A nanobody against a PD-(D/E)XK endonuclease-like protein

The starting design was a nanobody, a single antibody variable domain of 125 residues, and it had no reliably predicted position on its target, a PD-(D/E)XK endonuclease-like domain-containing protein from Nitrososphaerota. Every structure and every effect on binding described here came from computation, not from experiment.

Target sequence: MIKINRENDITLLSASVTDFADSLGYCEYKIPLSIQGVKPKPSQSLIQGTKAHHEEERYEQEYVELEPISIEQIKDKEEDIEFARENIHSTLMVPFEFRSENVLVSLSGRIDKIMRINETLIVQDDKFAGKPQIYDLKTQPYPSQLLQVLAYLNSSYAAKRHANHEDYFEMPHTKKKWQIRICDRKTREPYKIFSGFQDAFSLHYLHTSLEKFTTISLGITNPEHHNSINKCNACNLKSLCDQRL

Starting nanobody sequence: QVQLVESGGGSVQAGGSLRLSCAASGKFDSIKILGWFRQAPGKEREGVAALFKLFLSGYYADSVKGRFTVSLDNAKNTVYLQMNSLKPEDTALYYCAALRRNSPNPFSEGEYDYWGQGTQVTVSA

The predicted pose of the binder on its target:
Amino acid sequence: MIKINRENDITLLSASVTDFADSLGYCEYKIPLSIQGVKPKPSQSLIQGTKAHHEEERYEQEYVELEPISIEQIKDKEEDIEFARENIHSTLMVPFEFRSENVLVSLSGRIDKIMRINETLIVQDDKFAGKPQIYDLKTQPYPSQLLQVLAYLNSSYAAKRHANHEDYFEMPHTKKKWQIRICDRKTREPYKIFSGFQDAFSLHYLHTSLEKFTTISLGITNPEHHNSINKCNACNLKSLCDQRL
Amino acid sequence: QVQLVESGGGSVQAGGSLRLSCAASGKFDSIKILGWFRQAPGKEREGVAALFKLFLSGYYADSVKGRFTVSLDNAKNTVYLQMNSLKPEDTALYYCAALRRNSPNPFSEGEYDYWGQGTQVTVSA
């Protein structure tokens, strides 16, 4: 849920990485709904995911929380892993200034896997699809999937949370790579893998998306409609959206 | 693991300009936020400006907004504080500080991991 706190000279905009990624990568009208506290029911999304709607498997709006694929499977398929961490809490913070207002955006999330291989930092996110074949012709991930891993990849705070303490570690600043594995939901095996190095284009995409997320959340600009009937029909908020096509 | 050395302080008349430098050595890539703090005689140390390295984004105290600019030269691992339209109230010992993680309050001095020794700025009427 997107939260706005105005104290003293600072506006703190707090959200999850998925609130950010799902709005800017799928439908910007999710921003006002999230501010109002509107959420899809997790059990409803899981139940309907097996019914297969009128397009490919619920265009990444339907998340199934499954255990990450083990480190040993990764080692068998890639170069030597220098370290790996799973289920890591992350925070990305970015300042903006609008109309002389100081704004600090804070995105919190959980990274499935962080690895370092040959001095390259890799952030991996696994997506469990009921019909992974919808990715057969895709050469890149959906925008929401990409924005999610880019936000993770650029988070400087990473911790493994325990009941009584947190184990911190630094995110290395060497070469940075994101990896998204499309996994078959039933077999839990990787079906297709997207990856890319962080470069000037990915940083620009992340920054401009964060800026737009911020201005819409603060009411400075209006959401833009994607004008896709297929996206509306697959949207996990379709029954609650007054902008639905 | 990071050493910070400030330079560029000095005396200037009101309305003048100075540029402070903070040269970083060591594990600079681990730094997420570079802060500038100042302490006037008899006052508490206060945050002045902060640079978030990710997008080279500057964050400023209201008292210096529009007059001060923070920037980074990645090739030299050096952060700068350009101070324009200086006022006698800007007279203080200026410190550079570095933080290895993001913070919801970049002016919270207690969170900073590394500090420089400071450089004096004196602005005469």

Residues are numbered sequentially along each chain, not by an antibody convention. Each candidate was made from the best design up to that point, called the template, and was compared with it.

The binder was first changed by replacing F with G at position 55, in the CDR2 loop. With the template's placement uncertain, no contacts could be assigned to F55. What followed for predicted binding was impairment, and the candidate also lacked a dependable pose. Glycine removes a large nonpolar side chain and loosens the backbone, and either might have mattered.

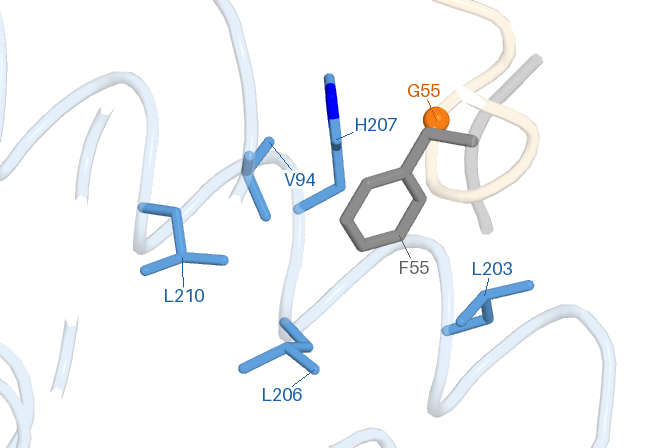
F to G at binder position 55, with the old side chain in gray, the new residue in orange and the target's V94, L203, L206, H207 and L210 in blue. Dashes in these pictures mark polar contacts in a single prediction; the text goes by what most predictions agree on, which may be fewer bonds.

The next candidate carried F to Y at the same position, whose partners were still unknown. Once this replacement was made, the modelled interaction was undermined, and the placement remained uncertain. Tyrosine keeps the ring and adds only a hydroxyl, so the result hinted that an aromatic ring alone was not enough here.

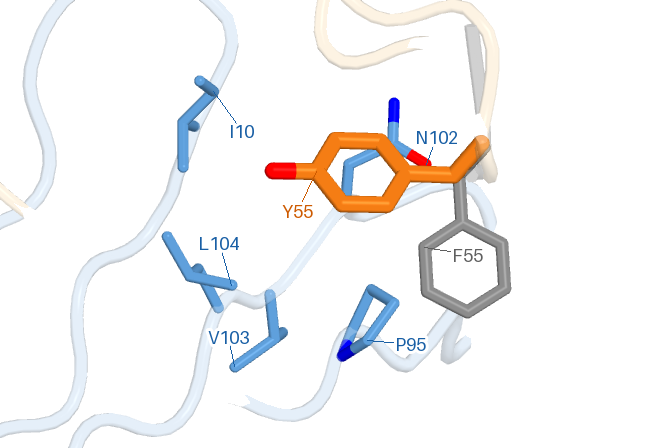
F to Y at binder position 55, with the old binder laid onto the new pose, near the target's I10, P95, N102, V103 and L104.

F to L at position 52 altered another CDR2 aromatic with no assignable contacts. It likely made the nanobody a looser binder than the template. Leucine is nonpolar too, though smaller and branched, but without a trustworthy pose the loss could not be traced to any contact. The starting design remained the template.

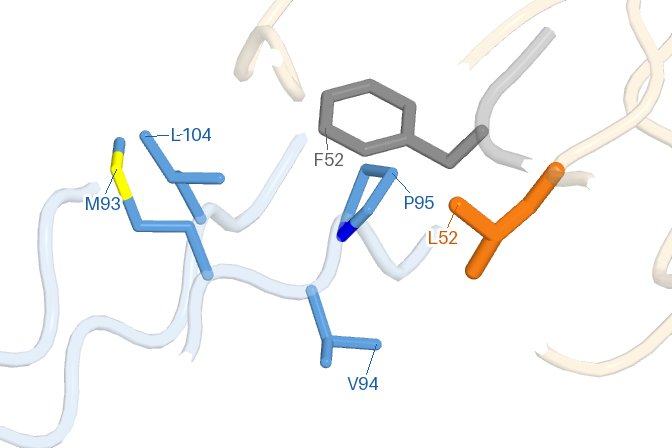
F to L at binder position 52, shown with the target's M93, V94, P95 and L104.

S to R at position 57 put a long, positively charged side chain in place of a small CDR2 residue that likewise had no defined partner. The predicted outcome for engagement of the target was a large improvement, and this candidate became the template. The nanobody now had a well-defined pose, in which R57 lay against the target's P95 and hydrogen-bonded to its backbone. P95 belongs to a strand, and arginine probably suited it because it can reach a backbone carbonyl beyond the range of serine while resting its aliphatic stem on the proline ring.

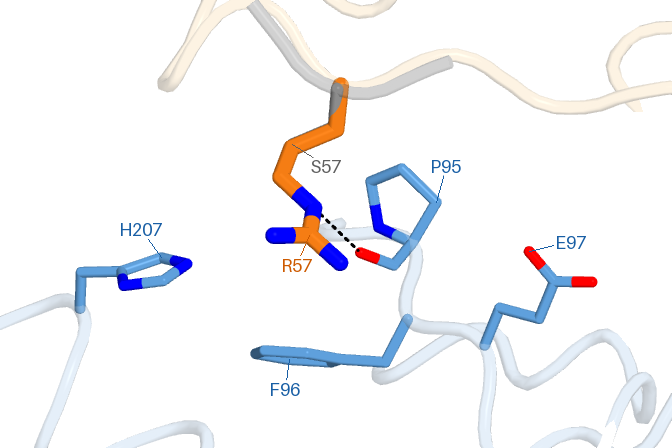
S to R at binder position 57, shown with the target's P95, F96, E97 and H207.

In the new template, the binder's P104, in CDR3, rested on the target's M93. Applied to this binder, P to L at position 104 was predicted to be highly detrimental, and the pose became uncertain again. Leucine could in principle pack against methionine, so the loss may have reflected proline's compact shape or the restraint it places on the loop.

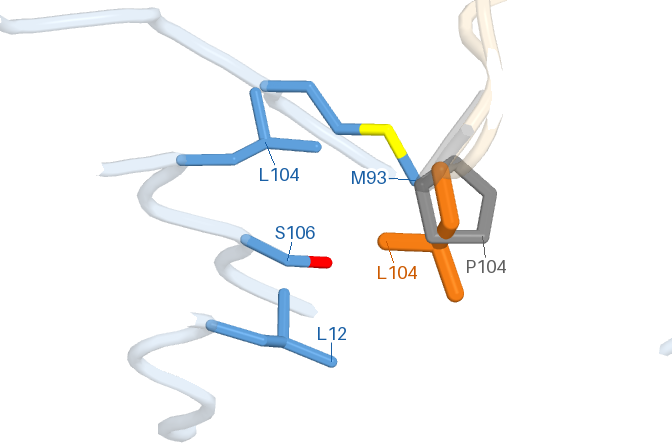
P to L at binder position 104, shown with the target's L12, M93, L104 and S106.

Another candidate carried F to P at position 52, where the template's ring covered the target's M93, P95 and L104. This variant was expected to bind much less tightly than the template. No reliable placement emerged. Proline could hardly span that nonpolar strand surface and may also have distorted CDR2. Together with the earlier leucine result, this suggested a need for a broad side chain.

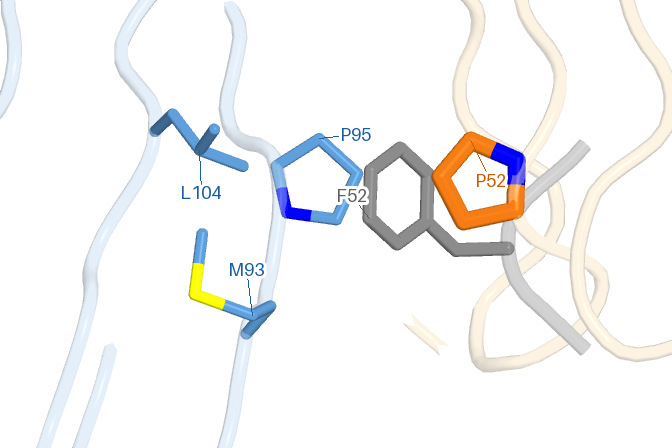
F to P at binder position 52, shown with the target's M93, P95 and L104.

The binder was then changed by four replacements together: F to I at position 52, F to L at position 55, R to K at position 57 and R to S at position 101. In the template, F52 covered the strand surface, and F55 nestled against the target's V94 and its helical residues L203, L206, H207 and L210. R57 held the target's P95, while R101, in CDR3, leaned on the target's Y168. What followed for predicted binding was severe impairment, with no settled pose. Each replacement shrank a contacting side chain, but their separate costs could not be told apart.

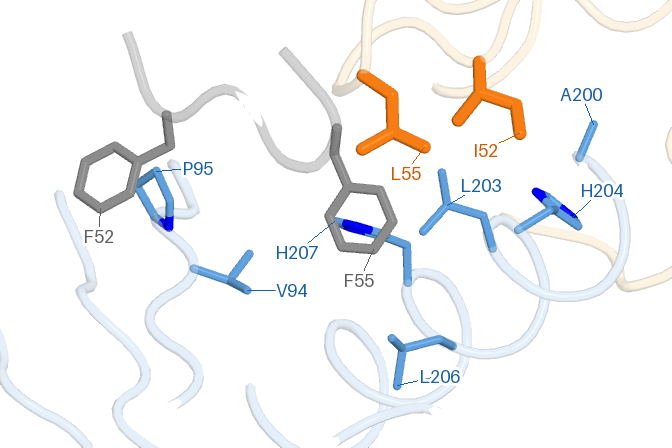
F to L at binder position 55 and F to I at position 52, shown with the target's V94, P95, A200, L203, H204, L206 and H207.

F to L at position 55 was also tried alone, removing the ring that sat between the target's V94 and the helix running through L203 and L210. Once it was made, the modelled interaction was badly undermined and the defined pose disappeared. This replacement was thus damaging even without the other three. Leucine kept the nonpolar character but probably filled the site too poorly.

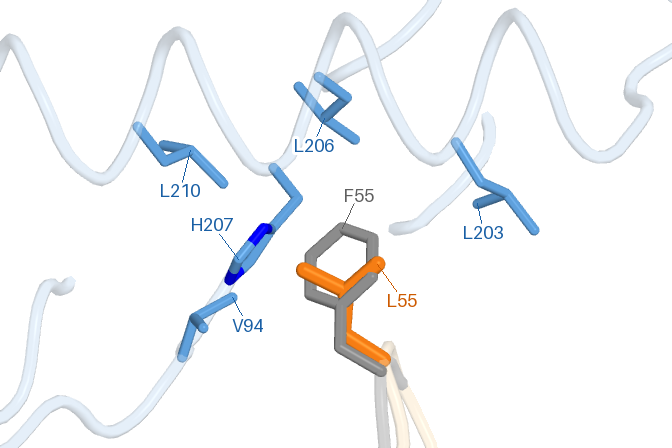
F to L at binder position 55, shown with the target's V94, L203, L206, H207 and L210.

D to H at position 29 altered a CDR1 residue that only grazed the target's H173. It likely made the nanobody a far looser binder than the template, and the candidate could not be placed with confidence. So faint a contact did not explain so large a loss. The aspartate may have helped to shape its own loop.

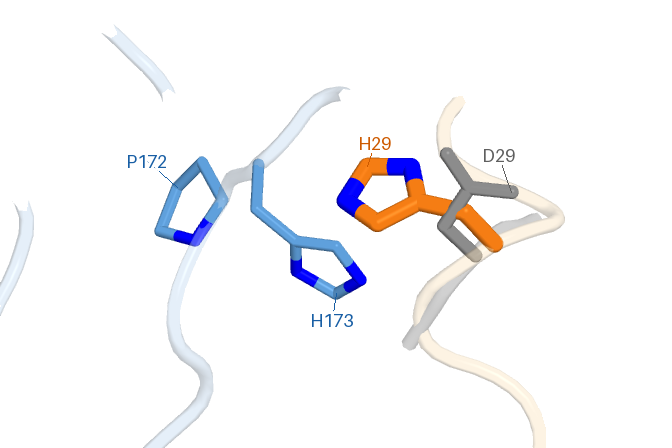
D to H at binder position 29, shown with the target's P172 and H173.

F to M at position 52 offered a flexible chain in place of the ring lying over the target's M93, P95 and L104. The computed outcome for engagement of the target was a large loss, again without a dependable pose. Leucine, proline and methionine had each now fared worse than phenylalanine, which suggested that this surface favored a flat, rigid ring over nonpolar bulk in general.

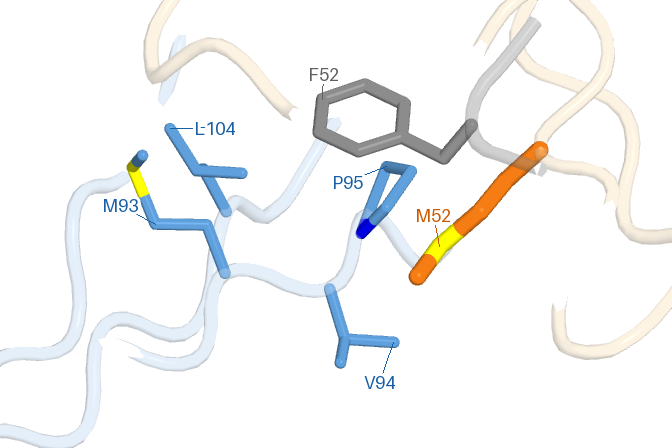
F to M at binder position 52, shown with the target's M93, V94, P95 and L104.

The binder's F107, in CDR3, had no lasting contact with the target. Applied to this binder, F to L at position 107 was predicted to be beneficial, and the candidate became the template. L107 made no steady contact either, and elsewhere the binder's Y59 stopped packing against the target's I10. The contacts did not account for the gain, which may have come indirectly from the way CDR3 folded.

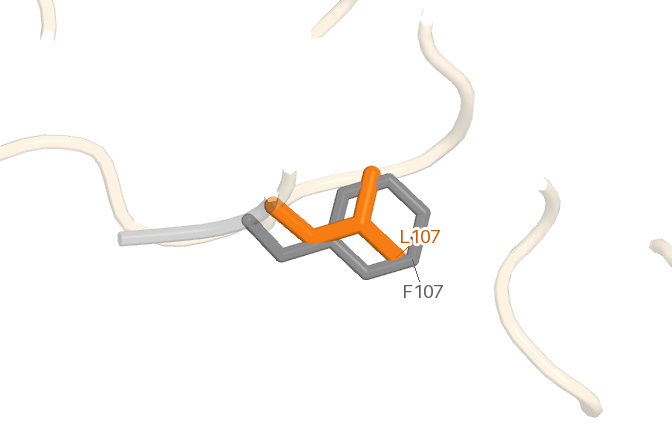
F to L at binder position 107, with no target residue close enough to be drawn.

F to W at position 55 enlarged the ring that met the target's V94, L203, L206, H207 and L210. This variant was expected to bind much less tightly than the template. W55 kept those partners, reached the target's P95 and hydrogen-bonded to the backbone of M93, and the binder's Y59 regained the target's I10. However, the binder's L54 left the target's L92, and R57 lost a hydrogen bond that it made to the target's H207 in the template. The larger ring probably displaced its neighbors. With glycine, tyrosine and leucine also unfavorable, the site appeared closely matched to phenylalanine in size and polarity.

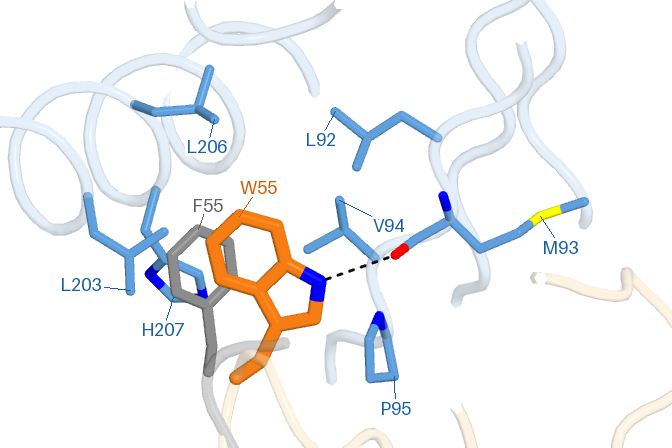
F to W at binder position 55, shown with the target's L92, M93, V94, P95, L203, L206 and H207.

The binder was next changed by N to D at position 102, in CDR3. The asparagine had hydrogen-bonded to the backbone of the target's T91, packed against M93 and S156, and bonded to S156 through its own backbone. What followed for predicted binding was enhancement, and the replacement was carried forward. D102 kept the packing on M93 and the backbone bond to S156, but exchanged the bond to T91 for one to the backbone of M93. The binder's K32 gained a hydrogen bond to the backbone of the target's S155, while L54 lost touch with the target's L92. A carboxylate accepts hydrogen bonds well, and this rearrangement along the strand may have seated the loops better.

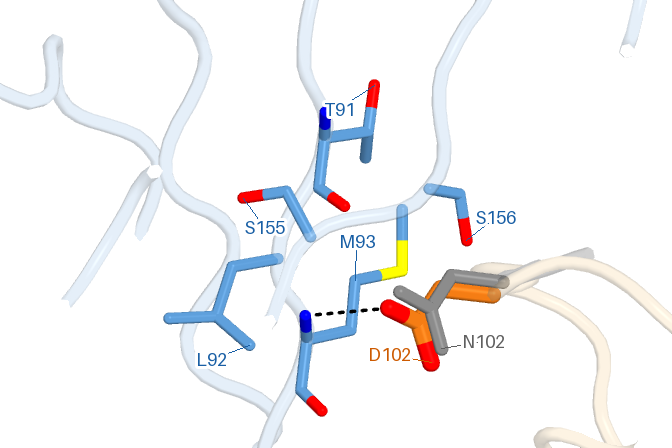
N to D at binder position 102, shown with the target's T91, L92, M93, S155 and S156.

A further candidate combined L to M at position 34, Y to F at position 59, S to T at position 103 and N to R at position 105. In the template, Y59 of CDR2 lay against the target's P95 and N102, and S103 of CDR3 just brushed the target's M93 and L104. Neither L34 in CDR1 nor N105 in CDR3 touched the target consistently. Once these replacements were made, the modelled interaction was strengthened, and all four were kept. F59 retained the tyrosine's partners and added the target's I10, T103 remained marginal, and M34 and R105 made no steady contact. The binder's D102 lost its bond to the M93 backbone, so that bond was evidently dispensable. Removing the hydroxyl may have suited the nonpolar I10, but no single replacement could be credited.

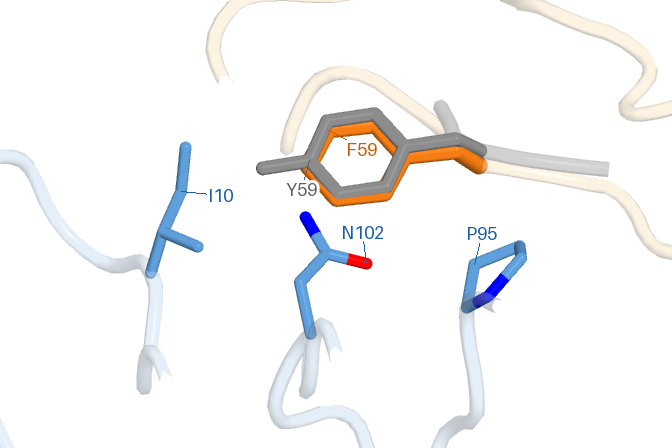
Y to F at binder position 59, shown with the target's I10, P95 and N102.

That candidate was the best design overall, with a confidently modelled interface and far better predicted binding than the start. It carried M34, R57, F59, D102, T103, R105 and L107.

Final nanobody sequence: QVQLVESGGGSVQAGGSLRLSCAASGKFDSIKIMGWFRQAPGKEREGVAALFKLFLRGFYADSVKGRFTVSLDNAKNTVYLQMNSLKPEDTALYYCAALRRDTPRPLSEGEYDYWGQGTQVTVSA

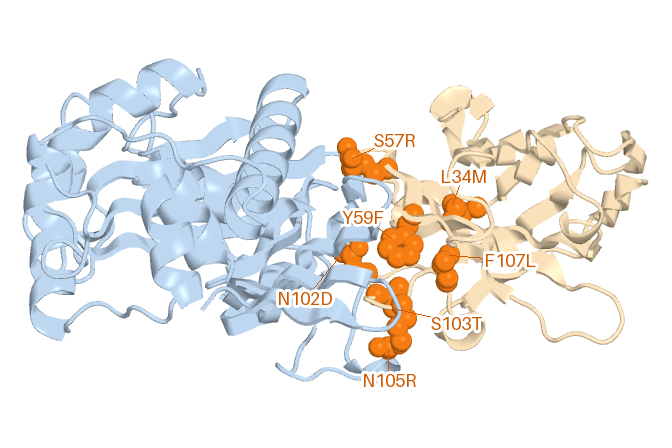
The whole final complex, with the target in pale blue, the binder in pale orange and the side chains that differ from the start as orange spheres.

Taken together, the predictions favored a nonpolar core built around the target's strand from M93 to P95. They called for phenylalanine at binder position 52, over the target's M93, P95 and L104, and again at position 55, between the target's V94 and the helix bearing L203 to L210. Arginine at position 57, whose introduction brought the large gain, finally bonded to the target's P95 backbone and H207 and packed against P95 and F96. Proline was preferred to leucine at binder position 104, and aspartate to asparagine at position 102, both against the target's M93. The binder's F59 extended the core to the target's I10, although it was tested only in combination.

Polar contacts surrounded this core in the final model. The binder's K32 and D102 bonded to the target's S155 and S156 respectively, Y60 and K65 to its N102, and R101 and D113 to its H165, while R100 formed a salt bridge with its E170. Most of these were never tested individually, nor was the like-charge approach of the binder's D62 to the target's D9. The predictions argued against aliphatic substitutes at binder position 52, against smaller, larger or more polar residues at position 55, and against histidine at position 29. They also favored leucine over phenylalanine at position 107, a sign that residues with no steady contact with the target could still matter.